Student: The target is an archaeal cytidylate kinase.

Target sequence: MIVTVSGPHGSGKSTYAARLAGSLGLRHVSAGLMFRKLADERKVSLEKFQELAAADPNFDRLVDERTMAEAERGDIVVDGQLAGWVLKEISDLRVLLTAPLVVRLERIAARDHISLEEARRQTLHREGVQAERYRKHYGFSIDDWSIYQLILDTSFGSIEDTAEILHAAALTAKNAKIGNTPGKNPEVQPIPADTIHR

Starting binder sequence: MSEEEKKEADRIAEIMRKILEKVQKAKNLEELAKLGKELSKYMDEFFEKFGEYYPGVDLRDWAEMVSDKALRLLQ

Tutor: Every structure and outcome here is a computed prediction, not an experimental measurement.

Student: Binder Ser40, in helix 2, only grazes target Arg36. Give me a call on S40Q: keep, cut, or indifferent?

Tutor: Cut; predicted binding worsens. The design has no reliable placement on the target, so its contacts are uncertain. Glutamine may be too long for this spot.

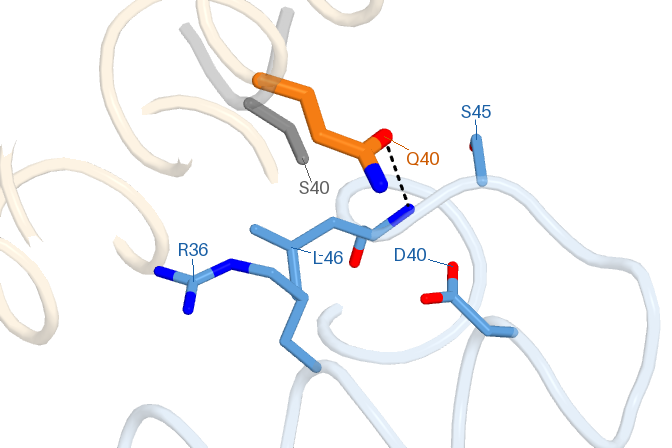
S40Q near target Arg36, Asp40 and Leu46, with the old side chain gray, the new one orange and target residues blue. Only one of the repeated predictions is pictured each time, with dashes for its possible hydrogen bonds; the text follows the consensus of the predictions, so the two can differ.

Student: Binder Phe47, also in helix 2, makes no consistent target contact. What would you expect F47K to do to binding, if anything?

Tutor: Probably weaken it, according to the prediction, so it is dropped. The binding arrangement becomes uncertain, and the contacts do not explain why.

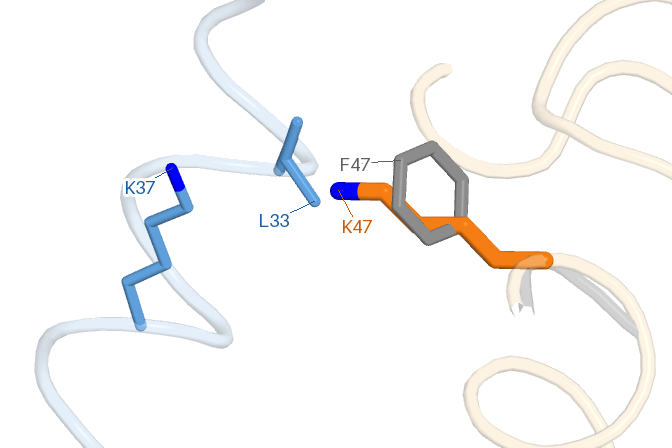
F47K laid onto the earlier design's pose, near target Leu33 and Lys37.

Student: In a binder loop, Asp58 lies against target Arg111 and forms a salt bridge with it. Does the D58S variant lose predicted affinity?

Tutor: Yes, predicted affinity is lost, so the aspartate stays. No trustworthy pose emerges, plausibly because a short, neutral serine cannot replace the charge pairing.

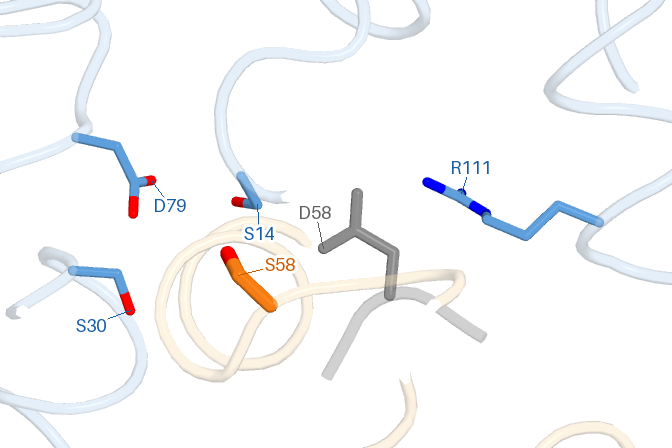
D58S laid onto the earlier design's pose, near target Ser14, Asp79 and Arg111.

Student: Binder Arg72, in helix 3, rests against target His125. Is R72D one to keep, cut, or be indifferent to?

Tutor: Keep; predicted binding improves, and R72D enters the parent sequence. Aspartate still touches the histidine and adds a hydrogen bond to it. A negative charge probably also suits this arginine-bearing target helix better.

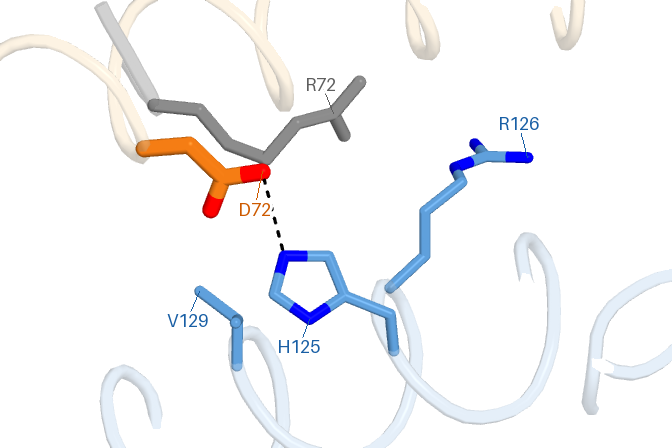
R72D beside target His125, Arg126 and Val129.

Student: Binder Met65, in helix 3, lies against target Arg126. What would you expect from M65H?

Tutor: Weaker predicted binding, so methionine stays. Histidine keeps the contact and hydrogen-bonds to that arginine. Binder Arg60 also gains contact with target Ala31, and binder Asp68 a salt bridge to target Arg133. These gains do not explain the decline; perhaps flexible methionine fits better than a ring.

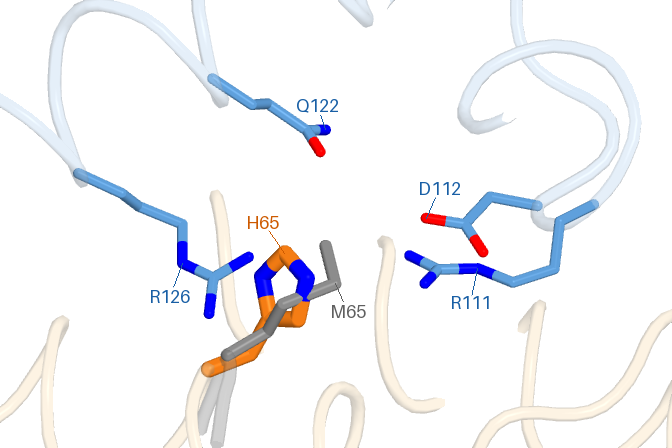
M65H among target Arg111, Asp112, Gln122 and Arg126.

Student: Binder Gly56, in a loop, just brushes target Arg111. Does the G56Y variant lose predicted affinity?

Tutor: Yes, the predicted loss is large, and the mutation is discarded. The binder cannot be placed with confidence. The loop may need glycine's backbone freedom, or lack room for an aromatic ring.

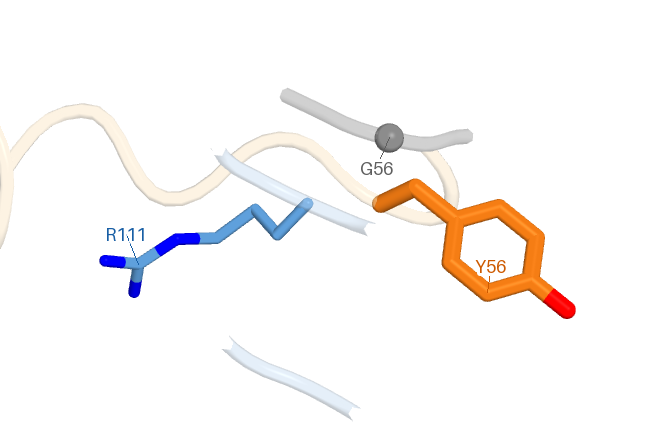
G56Y next to target Arg111.

Student: Binder Arg17, in helix 1, hydrogen-bonds to the backbone of target Arg111 and leans on target Asp112 and His113. Your call on R17K?

Tutor: Cut; predicted binding worsens sharply, with no dependable pose. Lysine preserves the charge, which suggests that arginine's reach and its flat, hydrogen-bonding guanidinium group are what matter.

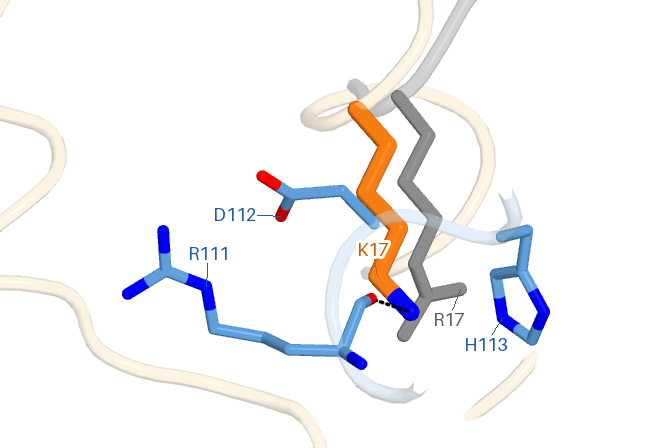
R17K beside target Arg111, Asp112 and His113.

Student: Binder Glu21, a turn further along helix 1, has no lasting target contact. What should E21R do to binding, if anything?

Tutor: It is predicted to strengthen it, and joins the parent sequence. Binder Arg21 hydrogen-bonds to the backbone of target Asp112 and His113 and rests on target Ile114. Binder Arg60 also gains a hydrogen bond to target Ser30. Arginine probably helps by reaching backbone carbonyls with donor groups that glutamate lacks.

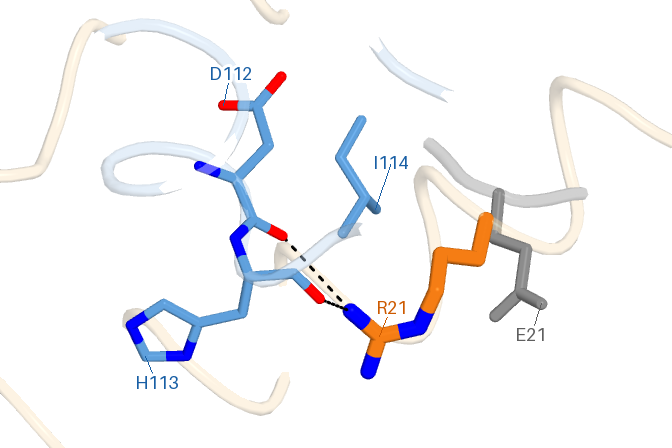
E21R beside target Asp112, His113 and Ile114.

Student: Binder Glu14, in helix 1, hydrogen-bonds to target His113. Does E14Y cost any predicted affinity?

Tutor: Yes, modelled affinity falls, so glutamate stays. Tyrosine finds no stable partner, and binder Arg21 loses its hydrogen bonds to the backbone of target Asp112 and His113. The glutamate may help hold this target loop where the arginine can reach it.

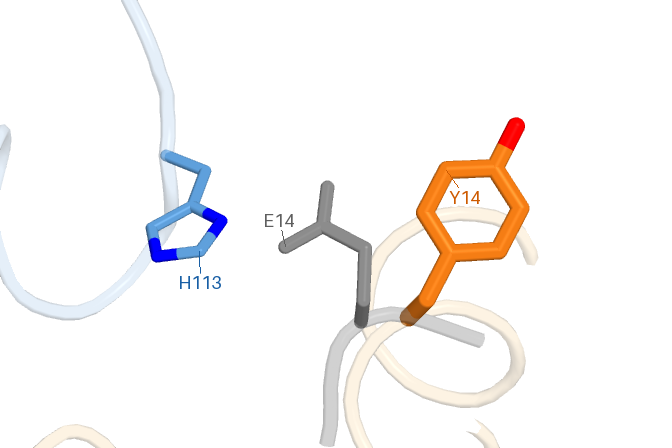
E14Y near target His113.

Student: Binder Leu71, in helix 3, touches target Ala54 and Arg133. Give me a call on L71Y: keep, cut, or indifferent?

Tutor: Keep; computed binding improves, and the parent sequence takes L71Y. Tyrosine lies against target Val129 and Arg133, although the salt bridge from binder Arg60 to target Asp79 disappears. The broad ring probably covers the valine and the arginine's side chain better.

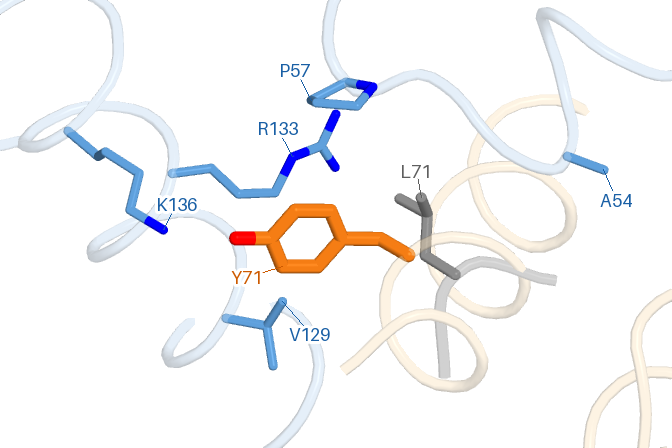
L71Y among target Ala54, Val129 and Arg133.

Student: Binder Phe47 now touches target Arg36, and binder Arg60, in helix 3, touches target Ala31. What would you expect F47K/R60S to do?

Tutor: The pair is predicted to strengthen binding, so both are carried forward. Binder Lys47 has no consistent target contact, while binder Ser60 and Glu52 both settle against target Leu33. A smaller residue at position 60 may let this region sit differently. F47K alone fares worse in the starting sequence, but R60S is never seen alone, so the credit belongs to the pair.

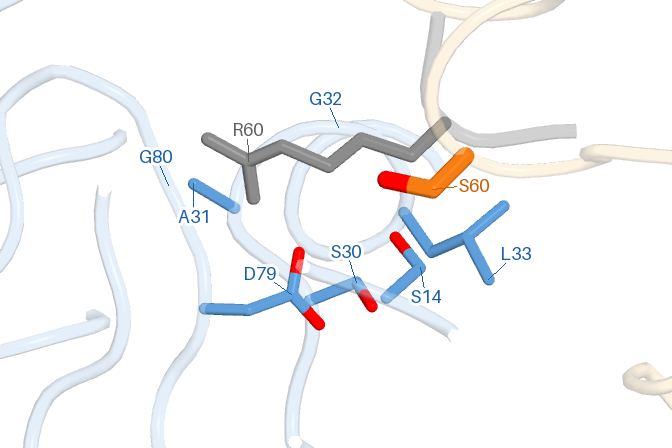
R60S near target Ser30, Ala31, Leu33 and Asp79.

Student: Binder Leu74, at the end of helix 3, contacts target Ala54. Does the L74P variant lose predicted affinity?

Tutor: No, predicted affinity is roughly preserved, and the parent sequence keeps leucine. Proline makes no lasting target contact, and binder Tyr71 trades its contact with target Val129 for a hydrogen bond to target Asp60. So near the chain's end, proline probably has little helix to disrupt.

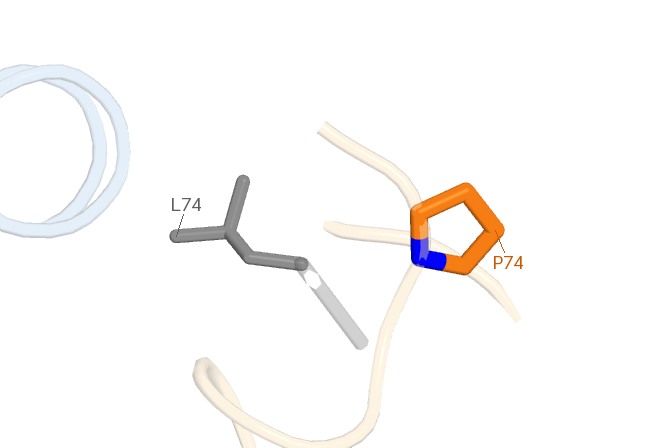
L74P with the old binder laid onto the new pose and no target residue close enough to draw.

Student: Binder Arg17 holds target Arg111, Asp112 and His113. Binder Asp61, in helix 3, hydrogen-bonds to target His9, lies against target Arg111, and forms salt bridges with it and target Arg126. Your call on R17E/D61Y?

Tutor: Cut; predicted binding is far worse, and no reliable complex emerges. One mutation reverses a charge beside target Asp112, and the other removes an acid paired with target arginines. Either could be responsible, and this design cannot separate them.

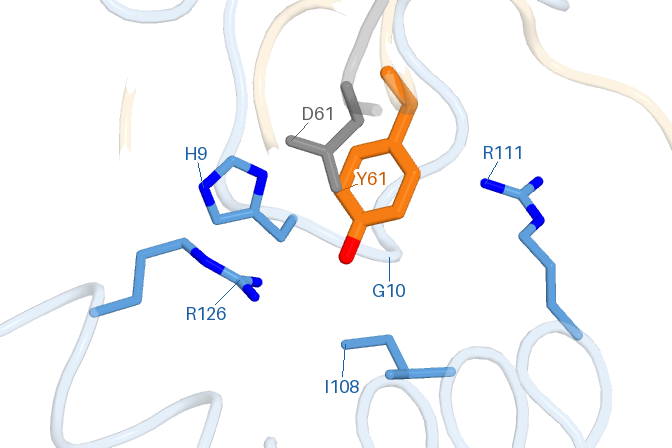
D61Y among target His9, Ile108, Arg111 and Arg126.

Student: Take binder Asp61 alone, with those links to target His9, Arg111 and Arg126. What would you expect of D61Q?

Tutor: Much weaker predicted binding, so it is dropped. The pose is too uncertain to give contacts. Glutamine can still hydrogen-bond but is longer and neutral, suggesting that the site needs aspartate's charge, its compactness, or both.

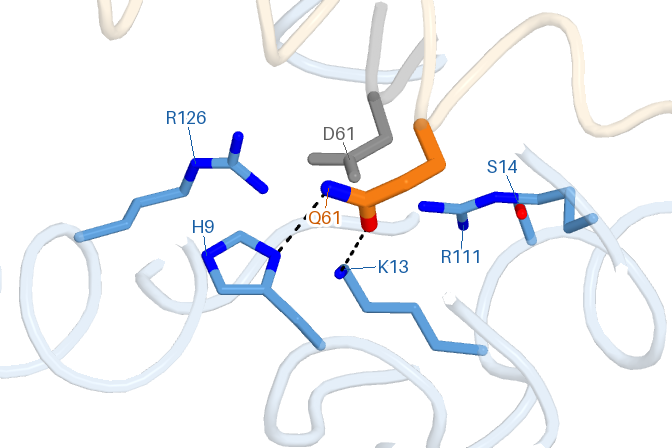
D61Q among target His9, Lys13, Arg111 and Arg126.

Student: And with tryptophan replacing that same salt-bridging aspartate, does the D61W variant lose predicted affinity?

Tutor: Yes, computed affinity drops steeply, and aspartate stays. Tryptophan touches target His9 and Ile108 and hydrogen-bonds to target Asp112, but the salt bridges are gone, and binder Trp62 no longer rests on target Arg111. Added bulk apparently cannot replace a small acid between positive charges.

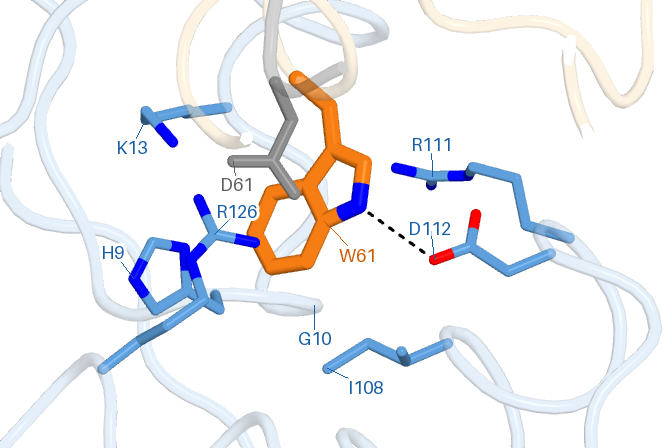
D61W among target His9, Ile108, Arg111, Asp112 and Arg126.

Student: Binder Tyr53, in a loop, sits against target Ala18 and His28 and hydrogen-bonds to the histidine. For Y53D, is it keep, cut, or indifferent?

Tutor: Indifferent; predicted binding is flat, so tyrosine remains. Aspartate forms a salt bridge with target Arg19, and hydrogen bonds appear from binder Glu52 to target His28 and from binder Asp58 to target Ser14. Packing is lost between binder Glu52 and target Leu33, and between binder Asp72 and target His125. The gains and losses may cancel.

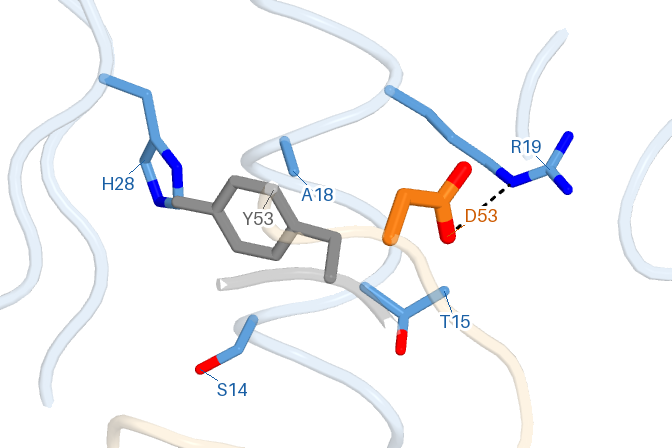
Y53D near target Ala18, Arg19 and His28.

Student: Binder Glu64, in helix 3, has a salt bridge to target Arg126. What would you expect E64Q to do to binding, if anything?

Tutor: Probably nothing, by the prediction, and the parent sequence stands. Glutamine only skims target Gly32, Arg126 and Gln130. Binder Tyr53 gains contact with target Ser14, while binder Glu52 leaves target Leu33. The bridge may be dispensable because binder Asp61 and Asp68 pair with the same arginine.

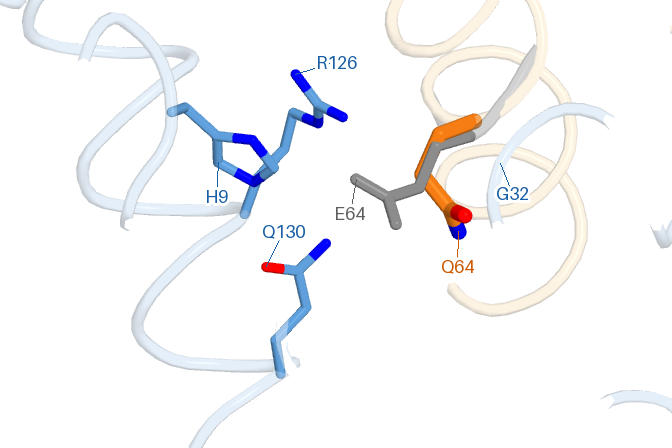
E64Q near target Gly32, Arg126 and Gln130.

Student: Binder Ser40 now hydrogen-bonds to target Arg36. Does the S40N variant lose predicted affinity?

Tutor: No, modelled affinity is about the same, so serine stays. Asparagine keeps that bond and touches target Leu46, and binder Ser67 gains a hydrogen bond to target Gln50, without clear benefit. Asparagine may fit where the longer glutamine does not, though their parent sequences differ.

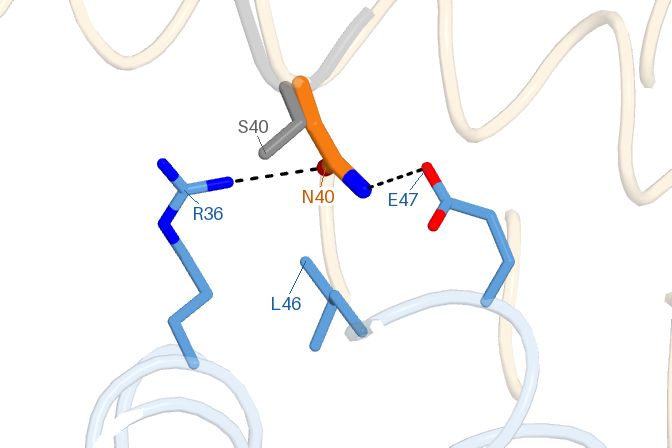
S40N near target Arg36, Leu46 and Glu47.

Student: Which design comes out best overall?

Tutor: The one carrying E21R/F47K/R60S/L71Y/R72D. It is predicted to bind far better than the start, with a confidently modelled interface.

Its sequence: MSEEEKKEADRIAEIMRKILRKVQKAKNLEELAKLGKELSKYMDEFKEKFGEYYPGVDLSDWAEMVSDKAYDLLQ

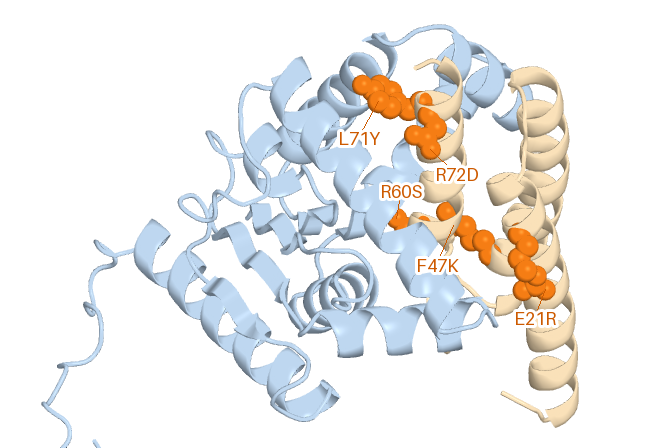
The whole final complex, with the target pale blue, the binder pale orange and side chains that differ from the start as orange spheres.

Student: What does this target want from a binder?

Tutor: The predictions favor acids facing the target's arginines. Binder Asp61, between target Arg111 and Arg126, is the clearest case, supported by binder Asp58. Further along helix 3, they favor methionine at 65 against target Arg126, tyrosine at 71 against target Val129 and Arg133, and aspartate at 72 beside target His125. Binder Asp44, Trp62 and Asp68 also make contacts, but no mutation tests them.

On helix 1, they favor arginines at 17 and 21 to hydrogen-bond to the target backbone from Arg111 to His113, with glutamate at 14 engaging that histidine. Binder Ser60 and Lys47 are favored as a pair. Binder positions 53, 64 and 74 each tolerate the replacement tried, and position 40 accepts a small polar residue.

The predictions argue against neutral replacements for the binder's acids at 14, 58 and 61, lysine at 17, glutamine at 40, histidine at 65, and a bulky ring in place of Gly56. Even where a design gains contacts, they disfavor giving up the small acid between target Arg111 and Arg126.